Our target is the capsid protein from a Deltaproteobacteria bacterium, possibly just one domain of it, and our binder is a minibinder of 63 residues. The structures are computed, and so are the changes in binding, which come from a structure prediction model's own rating of each variant's interface; nothing here is measured.

The target's sequence: MSSKKSGRVGRPRPSRRRTPKRRRFRQYHIIIPTHYNDGTPVEADVLRVTDAEIVGICKGYTRIRGEGEWVTSPVEGNRNFWIDVPDTKATATFFRVYKLILKVRFKQEEIYMTSRPVSYVPTFRFD
The starting design: MRRRLTREEAYEFLESLWRILQQGAEEYFRETGDEEIAREMLRAIDDFLKEQEEFIEEYFRRR

Structure prediction before any mutation:
């Protein structure tokens, strides 16, 4: 739910004869401040827009294999997001520019954003 | 566990995300004056959302 144009269809090519690999994902960890540098609180609408963006980023992926989840932690003074997305050039470029958007929106010289590859543990083997 | 989105709901999320992210790029331009970076932002947003659309189409095609 977290889980997301008219008429556009991307048709995948027939796959080659190979053992299929799992689609690679990368987890981005973003820390969103809840206060500006002068200590005043960030407006609730600004935080809601950011939440909506992150939810939207994740929702396209969570239906395929439960991948692309996000998690927030309401730890004092910050919102933590762990965002699983396909590990592609388009997503990497997007998060680079998203960081710049967040720096302006939250009036920060830097926004914490790191990433690492992730793999999901299969759930349907029972031996 | 949350229920699965319909195809229509997924496209509604994409459209909303596109609108919000474009507003972010426009704000960046207003605050910095850097037109070149703002154009790169719009291109990156478009490429990312196109990739998400392909993902959504693949998912519903398999269903």
């Amino acid at each position: 739910m977290s889980s997301k144009k008219s008429g556009r269809v991307g048709r995948p090519r027939p796959s080659r004869r190979r053992t299929p690999k799992r689609r690679r994902f990368r987890q981005y960890h973003i820390i969103i401040p809840t206060h500006y540098n002068d200590g005043t609180p960030v407006e609730a609408d600004v935080l809601r827009v950011t939440d909506a963006e992150i939810v939207g980023i994740c929702k396209g992926y969570t239906r395929i294999r439960g991948e692309g989840e996000w998690v927030t932690s309401p730890v004092e003074g910050n919102r933590n997001f762990w965002i699983d997305v396909p590990d592609t050039k388009a997503t990497a470029t997007f998060f680079r520019v998203y960081k710049l958007i967040l720096k302006v929106r939250f009036k920060q010289e830097e926004i914490y954003m790191t990433s690492r590859p992730v793999s999901y543990v299969p759930t349907f083997r029972f031996d | 566990m949350r229920r699965r989105l319909t195809r229509e709901e997924a496209y509604e999320f994409l459209e909303s995300l596109w609108r919000i992210l474009q507003q972010g790029a426009e704000e960046y331009f207003r605050e910095t004056g850097d037109e070149e970076i703002a154009r790169e932002m719009l291109r990156a947003i478009d490429d990312f959302l196109k990739e998400q659309e392909e993902f959504i189409e693949e998912y519903f095609r398999r269903r």

How does this starting design sit? It is a pair of helices, and both lie against the target. From helix 1, the binder's Leu17, Ile20 and Leu21 meet the target around Glu53, while Tyr28 rests on the target's Leu100 and Val104. From helix 2, the binder's Met41, Ala44, Ile45 and Phe48 cover a largely nonpolar patch that includes the target's Phe94, Val97 and Leu100. Further along helix 2, Glu51 hydrogen-bonds to the target's Thr88, Gln52 hydrogen-bonds to the backbone of its Ile57, and Glu58 forms a salt bridge with its Arg23. This is our first working design. We change it, ask what happens, and keep a mutation only if the prediction improves.

Can you tell me whether p.Arg2Tyr improves or worsens binding to the target?
Prediction: neither; it looks neutral, and the working design stays as it is. Residue 2 lies in the loop before helix 1, where the binder's Arg2 has no lasting contact with the target. Tyr2 does find one, against the target's Thr62 and Arg63. Perhaps a contact made from a loose chain end adds little.

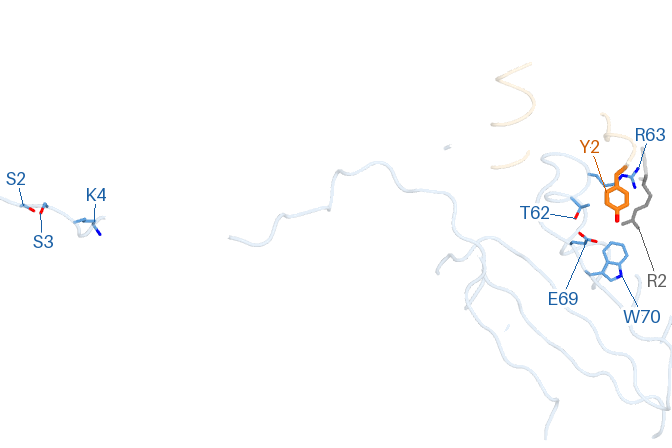
Close-up of p.Arg2Tyr, with the old side chain in gray, the new one in orange and the target's residues, among them Thr62 and Arg63, in blue. Each close-up shows one of several predicted models, with close polar atoms joined by dashes; the text follows the consensus of the predictions, so the two can differ.

Real talk: is p.Arg3Tyr, one residue along the same loop, bad news for binding?
Prediction: no, it's neutral news, and we carry nothing forward. The binder's Arg3 makes no lasting contact, and Tyr3 only grazes the target's Thr62 and Gly66. With so little gained and nothing lost, a flat result seems reasonable.

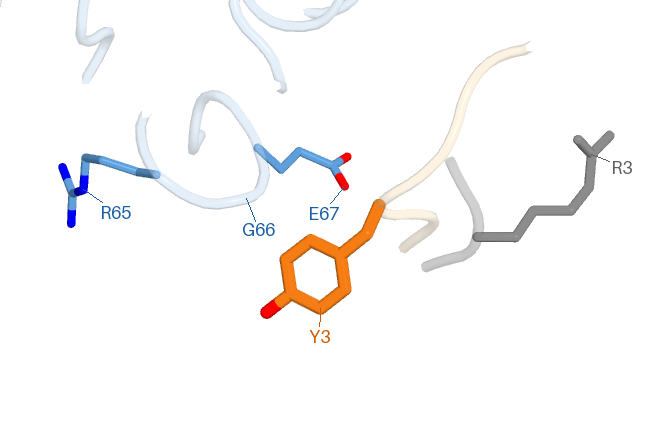
Close-up of p.Arg3Tyr, the old binder laid onto the new pose, near the target's Arg65, Gly66 and Glu67.

Before I put p.Arg3Gly and p.Leu21Met on the order sheet as one mutant, tell me: do they hurt binding to the target?
Prediction: yes, binding suffers badly, so the pair is dropped. In the loop, Gly3 just grazes the target's Arg63. In helix 1, Met21 keeps all three of Leu21's partners on the target: Glu53, Phe94 and Tyr98. Nearby, the binder's Glu27 trades its contact with the target's Val104 for a salt bridge with Arg105. None of this explains so large a fall, and we cannot say which mutation is to blame.

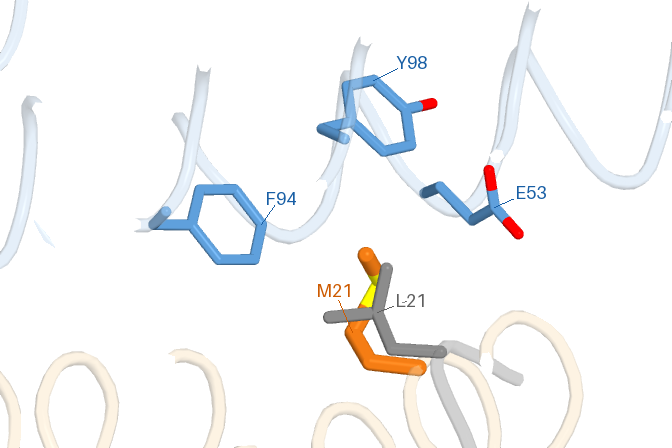
Close-up of p.Leu21Met from the double mutant, beside the target's Glu53, Phe94 and Tyr98.

Can you tell me whether p.Tyr28Phe with p.Glu51Lys improves or worsens binding to the target?
Prediction: it worsens it, by a large margin, and the working design is unchanged. Tyr28, in helix 1, rests on the target's Leu100 and Val104; Glu51, in helix 2, hydrogen-bonds to the target's Thr88 and also touches Ala90. The model cannot place this mutant reliably, so there are no new contacts to read. One mutation removes a hydroxyl and the other reverses a charge; either could be costly, and the pair does not tell us which.

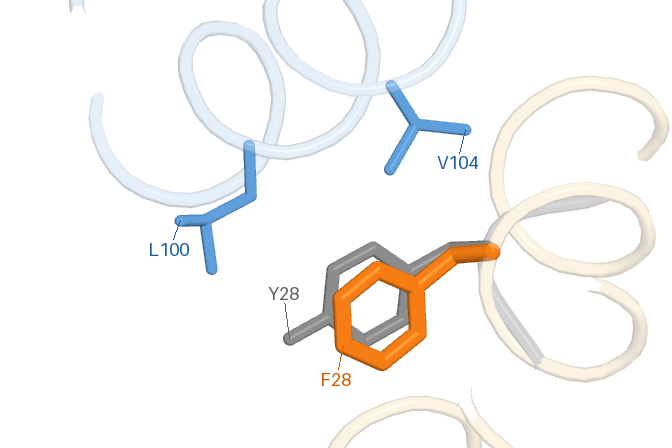
Close-up of p.Tyr28Phe, the variant laid onto the earlier design's pose, by the target's Leu100 and Val104.

Real talk: is the mutant with p.Ile45Leu and p.Arg61Ala bad news for binding?
Prediction: yes, binding suffers heavily, and we go back to the working design. Both residues are in helix 2. Ile45 sits firmly on the target's Phe94, and Leu45 keeps only a light touch there. Arg61 has no lasting contact before the change, nor does Ala61 after it. The whole binder also shifts, and Leu17 and Leu21 both lose the target's Glu53. The weaker hold on Phe94 may contribute, but this mutant alone cannot separate the two mutations.

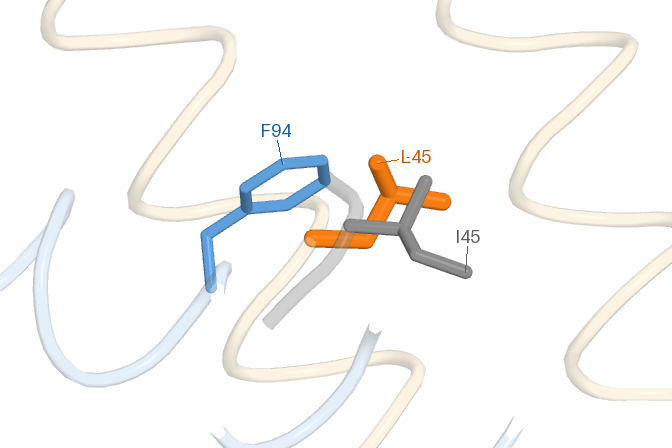
Close-up of p.Ile45Leu from the double mutant, against the target's Phe94.

Before I put p.Phe55Ala on the order sheet, tell me: does it hurt binding to the target?
Prediction: no, it's essentially neutral, so the working design keeps its Phe55. That may surprise you. Phe55, in helix 2, touches the target's Arg23, Tyr61, Ile64 and Pro86, and the small Ala55 holds on to none of them. The binder's pose shifts as well, which might make up for the loss, though the contacts do not show how.

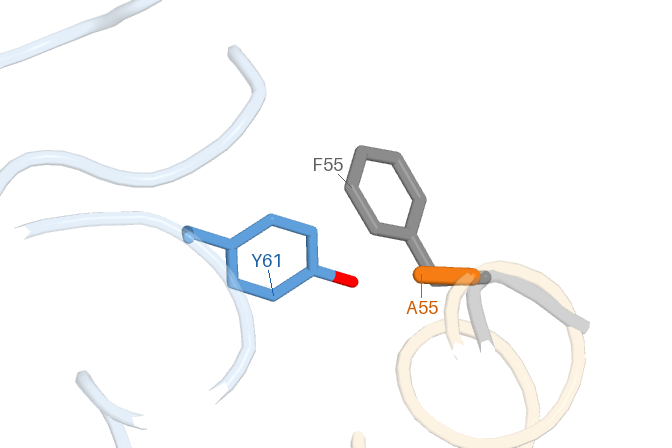
Close-up of p.Phe55Ala, the old binder laid onto the new pose, near the target's Tyr61.

Can you tell me whether p.Glu31Leu improves or worsens binding to the target?
Prediction: it worsens it, and by a lot; Glu31 stays. This residue is near the end of helix 1, against the target's Val104. Leu31 still touches Val104, while the binder's Glu27 lets go of it. If greasy contact were all that counted, leucine should do well here. The loss of a negative charge close to the target's Arg105 may matter, but the contacts do not prove it.

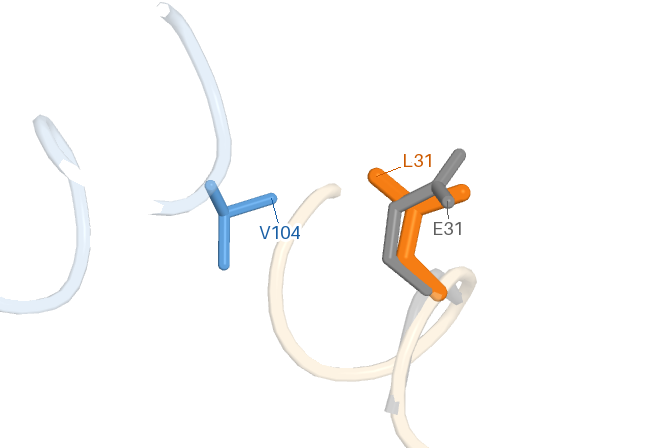
Close-up of p.Glu31Leu, facing the target's Val104.

Real talk: are p.Ile37Lys and p.Gln52Arg, made together in helix 2, bad news for binding?
Prediction: no, good news: binding rises, and both mutations join the working design. Ile37 only brushes the target's Leu100, whereas Lys37 lies against it. Gln52 hydrogen-bonds to the backbone of the target's Ile57 and touches Tyr61; Arg52 keeps both and adds a hydrogen bond to the backbone of Gly56. Elsewhere, the binder's Glu27 leaves Val104 and forms a salt bridge with Arg105. Arginine's longer, more polar side chain may suit the exposed backbone, but the two mutations share the credit.

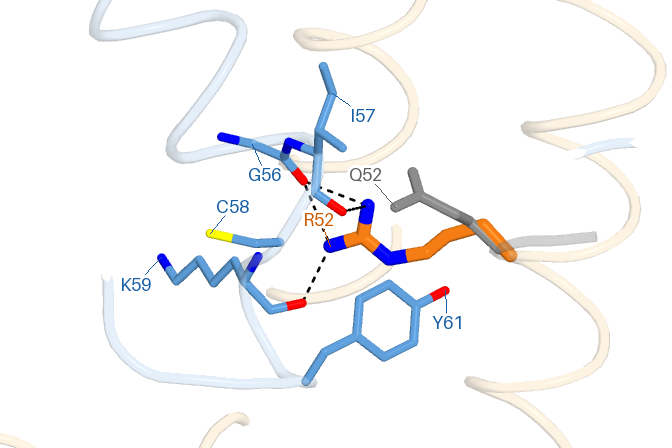
Close-up of p.Gln52Arg from the double mutant, with the target's Gly56, Ile57 and Tyr61.

Before I put p.Tyr28Met on the order sheet, tell me: does it hurt binding to the target?
Prediction: yes, binding suffers severely, and Tyr28 remains in the working design. Tyr28 covers the target's Leu100 and Val104 from helix 1. With Met28, the model again fails to settle on a reliable pose, so we cannot compare contacts. Methionine is nonpolar but has neither ring nor hydroxyl, which suggests that grease alone does not replace tyrosine here.

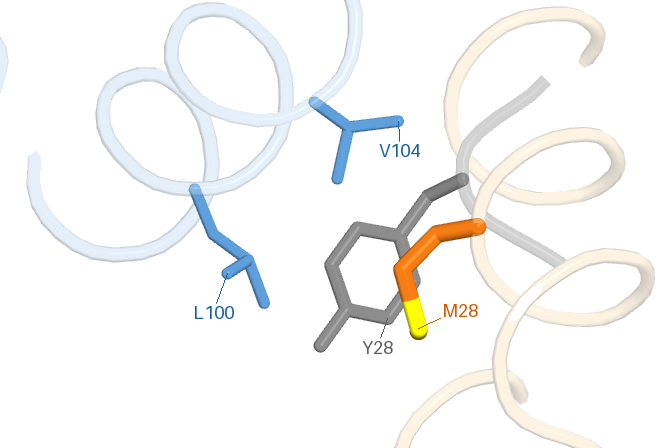
Close-up of p.Tyr28Met, at the target's Leu100 and Val104.

Can you tell me whether p.Arg52Val improves or worsens binding to the target?
Prediction: it worsens it, so Arg52 stays. Here the position is tested by itself. Arg52 hydrogen-bonds to the backbone of the target's Gly56 and Ile57; Val52 keeps the contact with Tyr61 but makes neither hydrogen bond. Valine's side chain cannot hydrogen-bond, and that is the likely reason for the loss.

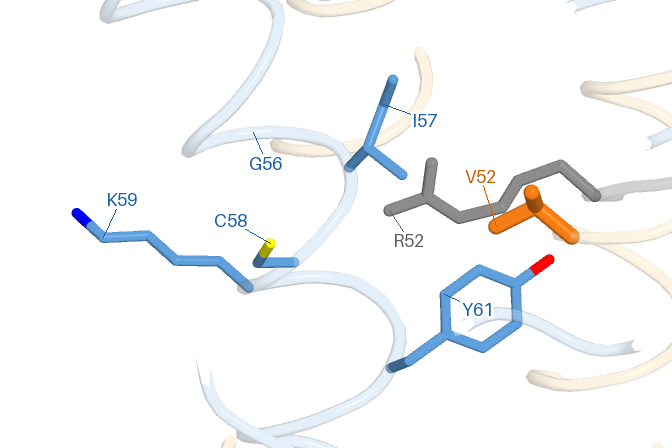
Close-up of p.Arg52Val, beside the target's Gly56, Ile57 and Tyr61.

Real talk: is p.Ala44Ser bad news for binding?
Prediction: yes, binding suffers, and the working design is kept. In helix 2, Ala44 fits against the target's Thr93 and Val97, and Ser44 meets both only lightly. The binder's Ile45 gains Val97, but Glu27 loses its salt bridge with the target's Arg105. A polar hydroxyl set against Val97 may be part of the cost.

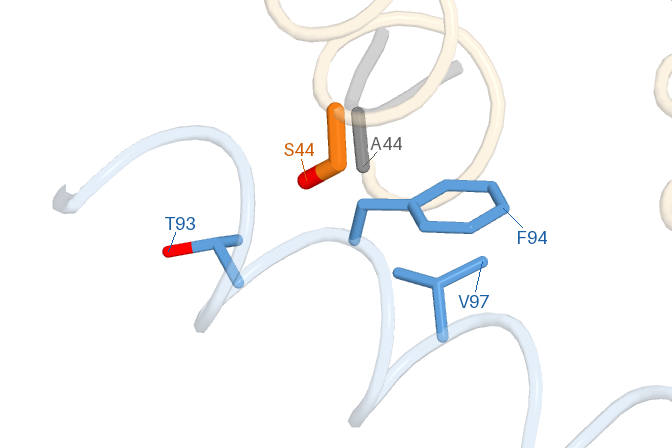
Close-up of p.Ala44Ser, near the target's Thr93, Phe94 and Val97.

Before I put p.Ile45Leu on the order sheet, this time by itself, tell me: does it hurt binding to the target?
Prediction: yes, binding suffers, though less drastically than when it came with p.Arg61Ala in the earlier background. We keep Ile45. Leu45 still sits on the target's Phe94, but the binder's Ala44 loses Val97 and Glu27 loses Arg105. Since the two side chains are equally greasy, shape is the likelier culprit.

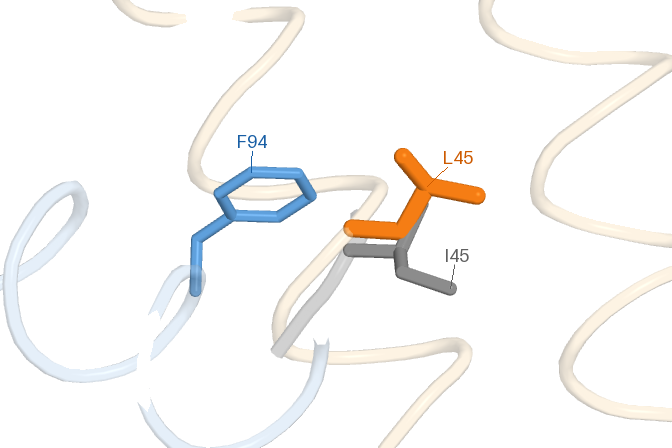
Close-up of p.Ile45Leu made alone, against the target's Phe94.

Can you tell me whether p.Phe48Tyr improves or worsens binding to the target?
Prediction: it worsens it greatly, and Phe48 stays. In helix 2, Phe48 lies on the target's Ile57, Thr91 and Phe94. Tyr48 keeps all three and even adds a hydrogen bond to the backbone of Ile57. On contacts alone you would not expect a fall. Perhaps the added hydroxyl is poorly tolerated in such a greasy spot.

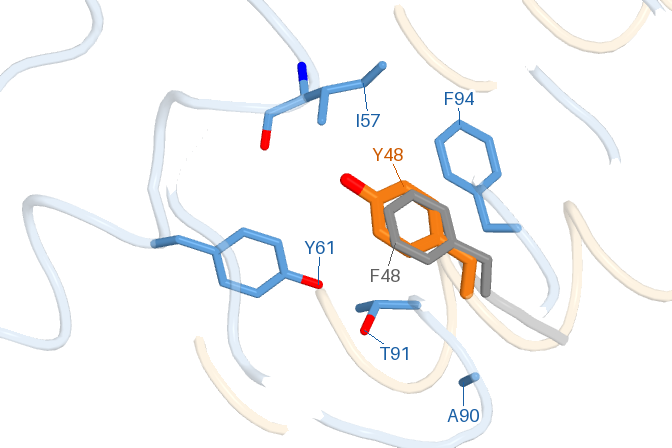
Close-up of p.Phe48Tyr, among the target's Ile57, Thr91 and Phe94.

Real talk: is p.Leu17Val plus p.Phe48Ser bad news for binding?
Prediction: yes, binding suffers sharply, and neither mutation is kept. In helix 1, Leu17 touches the target's Gly56, and Val17 touches Ile57 instead. In helix 2, Ser48 gives up Phe48's broad contact for a slight one with Ala90 and Phe94. Swapping a large aromatic for a small polar residue probably hurts, but the shorter side chain at 17 may contribute too.

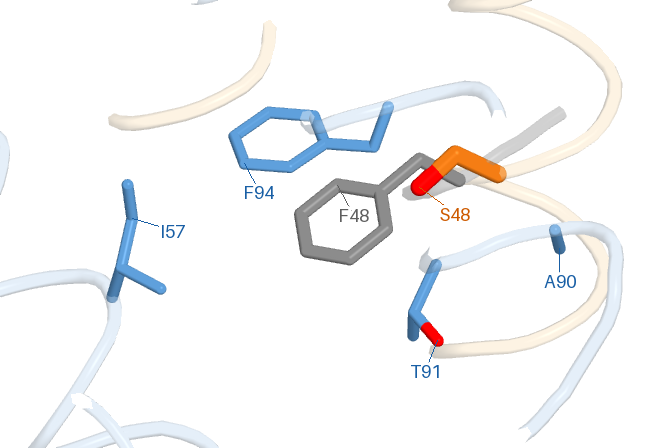
Close-up of p.Phe48Ser from the double mutant, near the target's Ile57, Thr91 and Phe94.

Before I put p.Leu5Met and p.Asp47Val on the order sheet together, tell me: do they hurt binding to the target?
Prediction: no, the pair is essentially neutral, and the working design does not change. Residue 5, in the loop, brushes the target's Lys59 before and after. Residue 47, in helix 2, does the same with Ala90. Both sit at the edge of the contact, which fits the flat result.

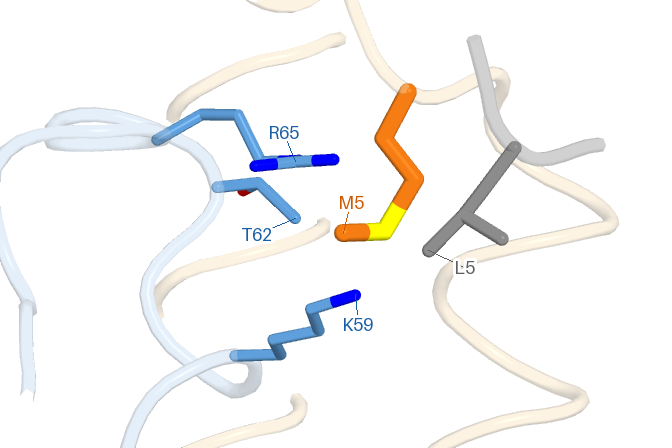
Close-up of p.Leu5Met from the double mutant, near the target's Lys59, Thr62 and Arg65.

Can you tell me whether p.Ile20Arg improves or worsens binding to the target?
Prediction: it improves it, and Arg20 enters the working design. Both Ile20 and Arg20 lie against the target's Glu53 from helix 1, but arginine brings a positive charge to a negative one, a plausible reason for the gain. The binder's Ile45 also picks up Val97, while Glu27 loses its salt bridge with Arg105. That bridge, then, is not essential to a better prediction.

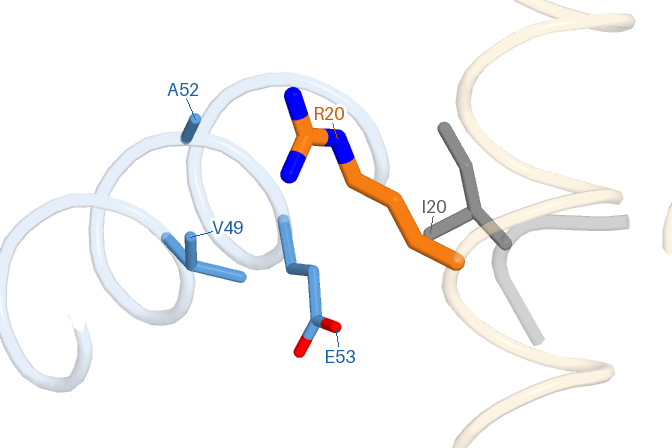
Close-up of p.Ile20Arg, with the target's Val49, Ala52 and Glu53.

So where do we finish? The best design overall is the starting one plus p.Ile37Lys, p.Gln52Arg and p.Ile20Arg, and its binding is predicted to be far better than the start's.

The final design: MRRRLTREEAYEFLESLWRRLQQGAEEYFRETGDEEKAREMLRAIDDFLKEREEFIEEYFRRR

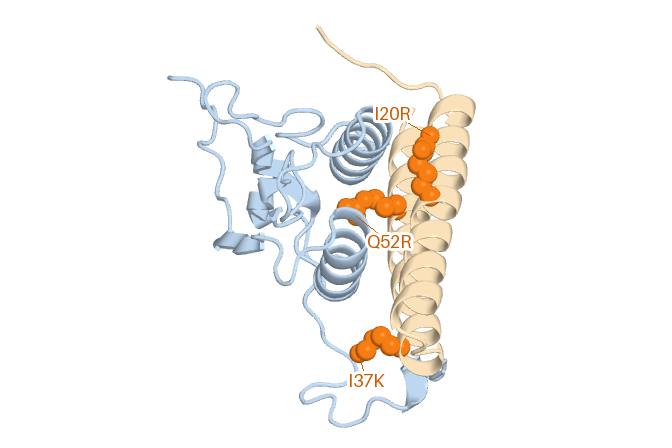
The whole final complex, target in pale blue and binder in pale orange, with the side chains that differ from the start shown as orange spheres.

What does this target want from a binder, then? The predictions favor a snug nonpolar core in helix 2. Position 48 wants phenylalanine: tyrosine fails alone, and serine fails in a pair. Position 45 prefers isoleucine to leucine against the target's Phe94, and position 44 prefers alanine to serine beside Val97. In helix 1, keep tyrosine at 28, over the target's Leu100 and Val104; methionine fails alone, and phenylalanine fails in company with another mutation.

Around that core, the predictions favor polar and charged side chains matched to their neighbors. Arginine suits position 20, facing the target's Glu53, and position 52, where it can hydrogen-bond to the target's backbone and clearly beats valine. Lysine at 37 is promising, but it was only tried alongside Arg52. Glutamate at 31 is better kept than traded for leucine. Glutamate at 51 holds the target's Thr88, though its one replacement, lysine, came with a second mutation.

What should you avoid? Adding grease at position 31, adding hydroxyls to the core at 44 or 48, and assuming that a kept contact means kept binding. And where is there room to explore? Tyrosine at 2 or 3 changes little in the predictions, and neither does alanine at 55, despite all the contacts Phe55 appears to make.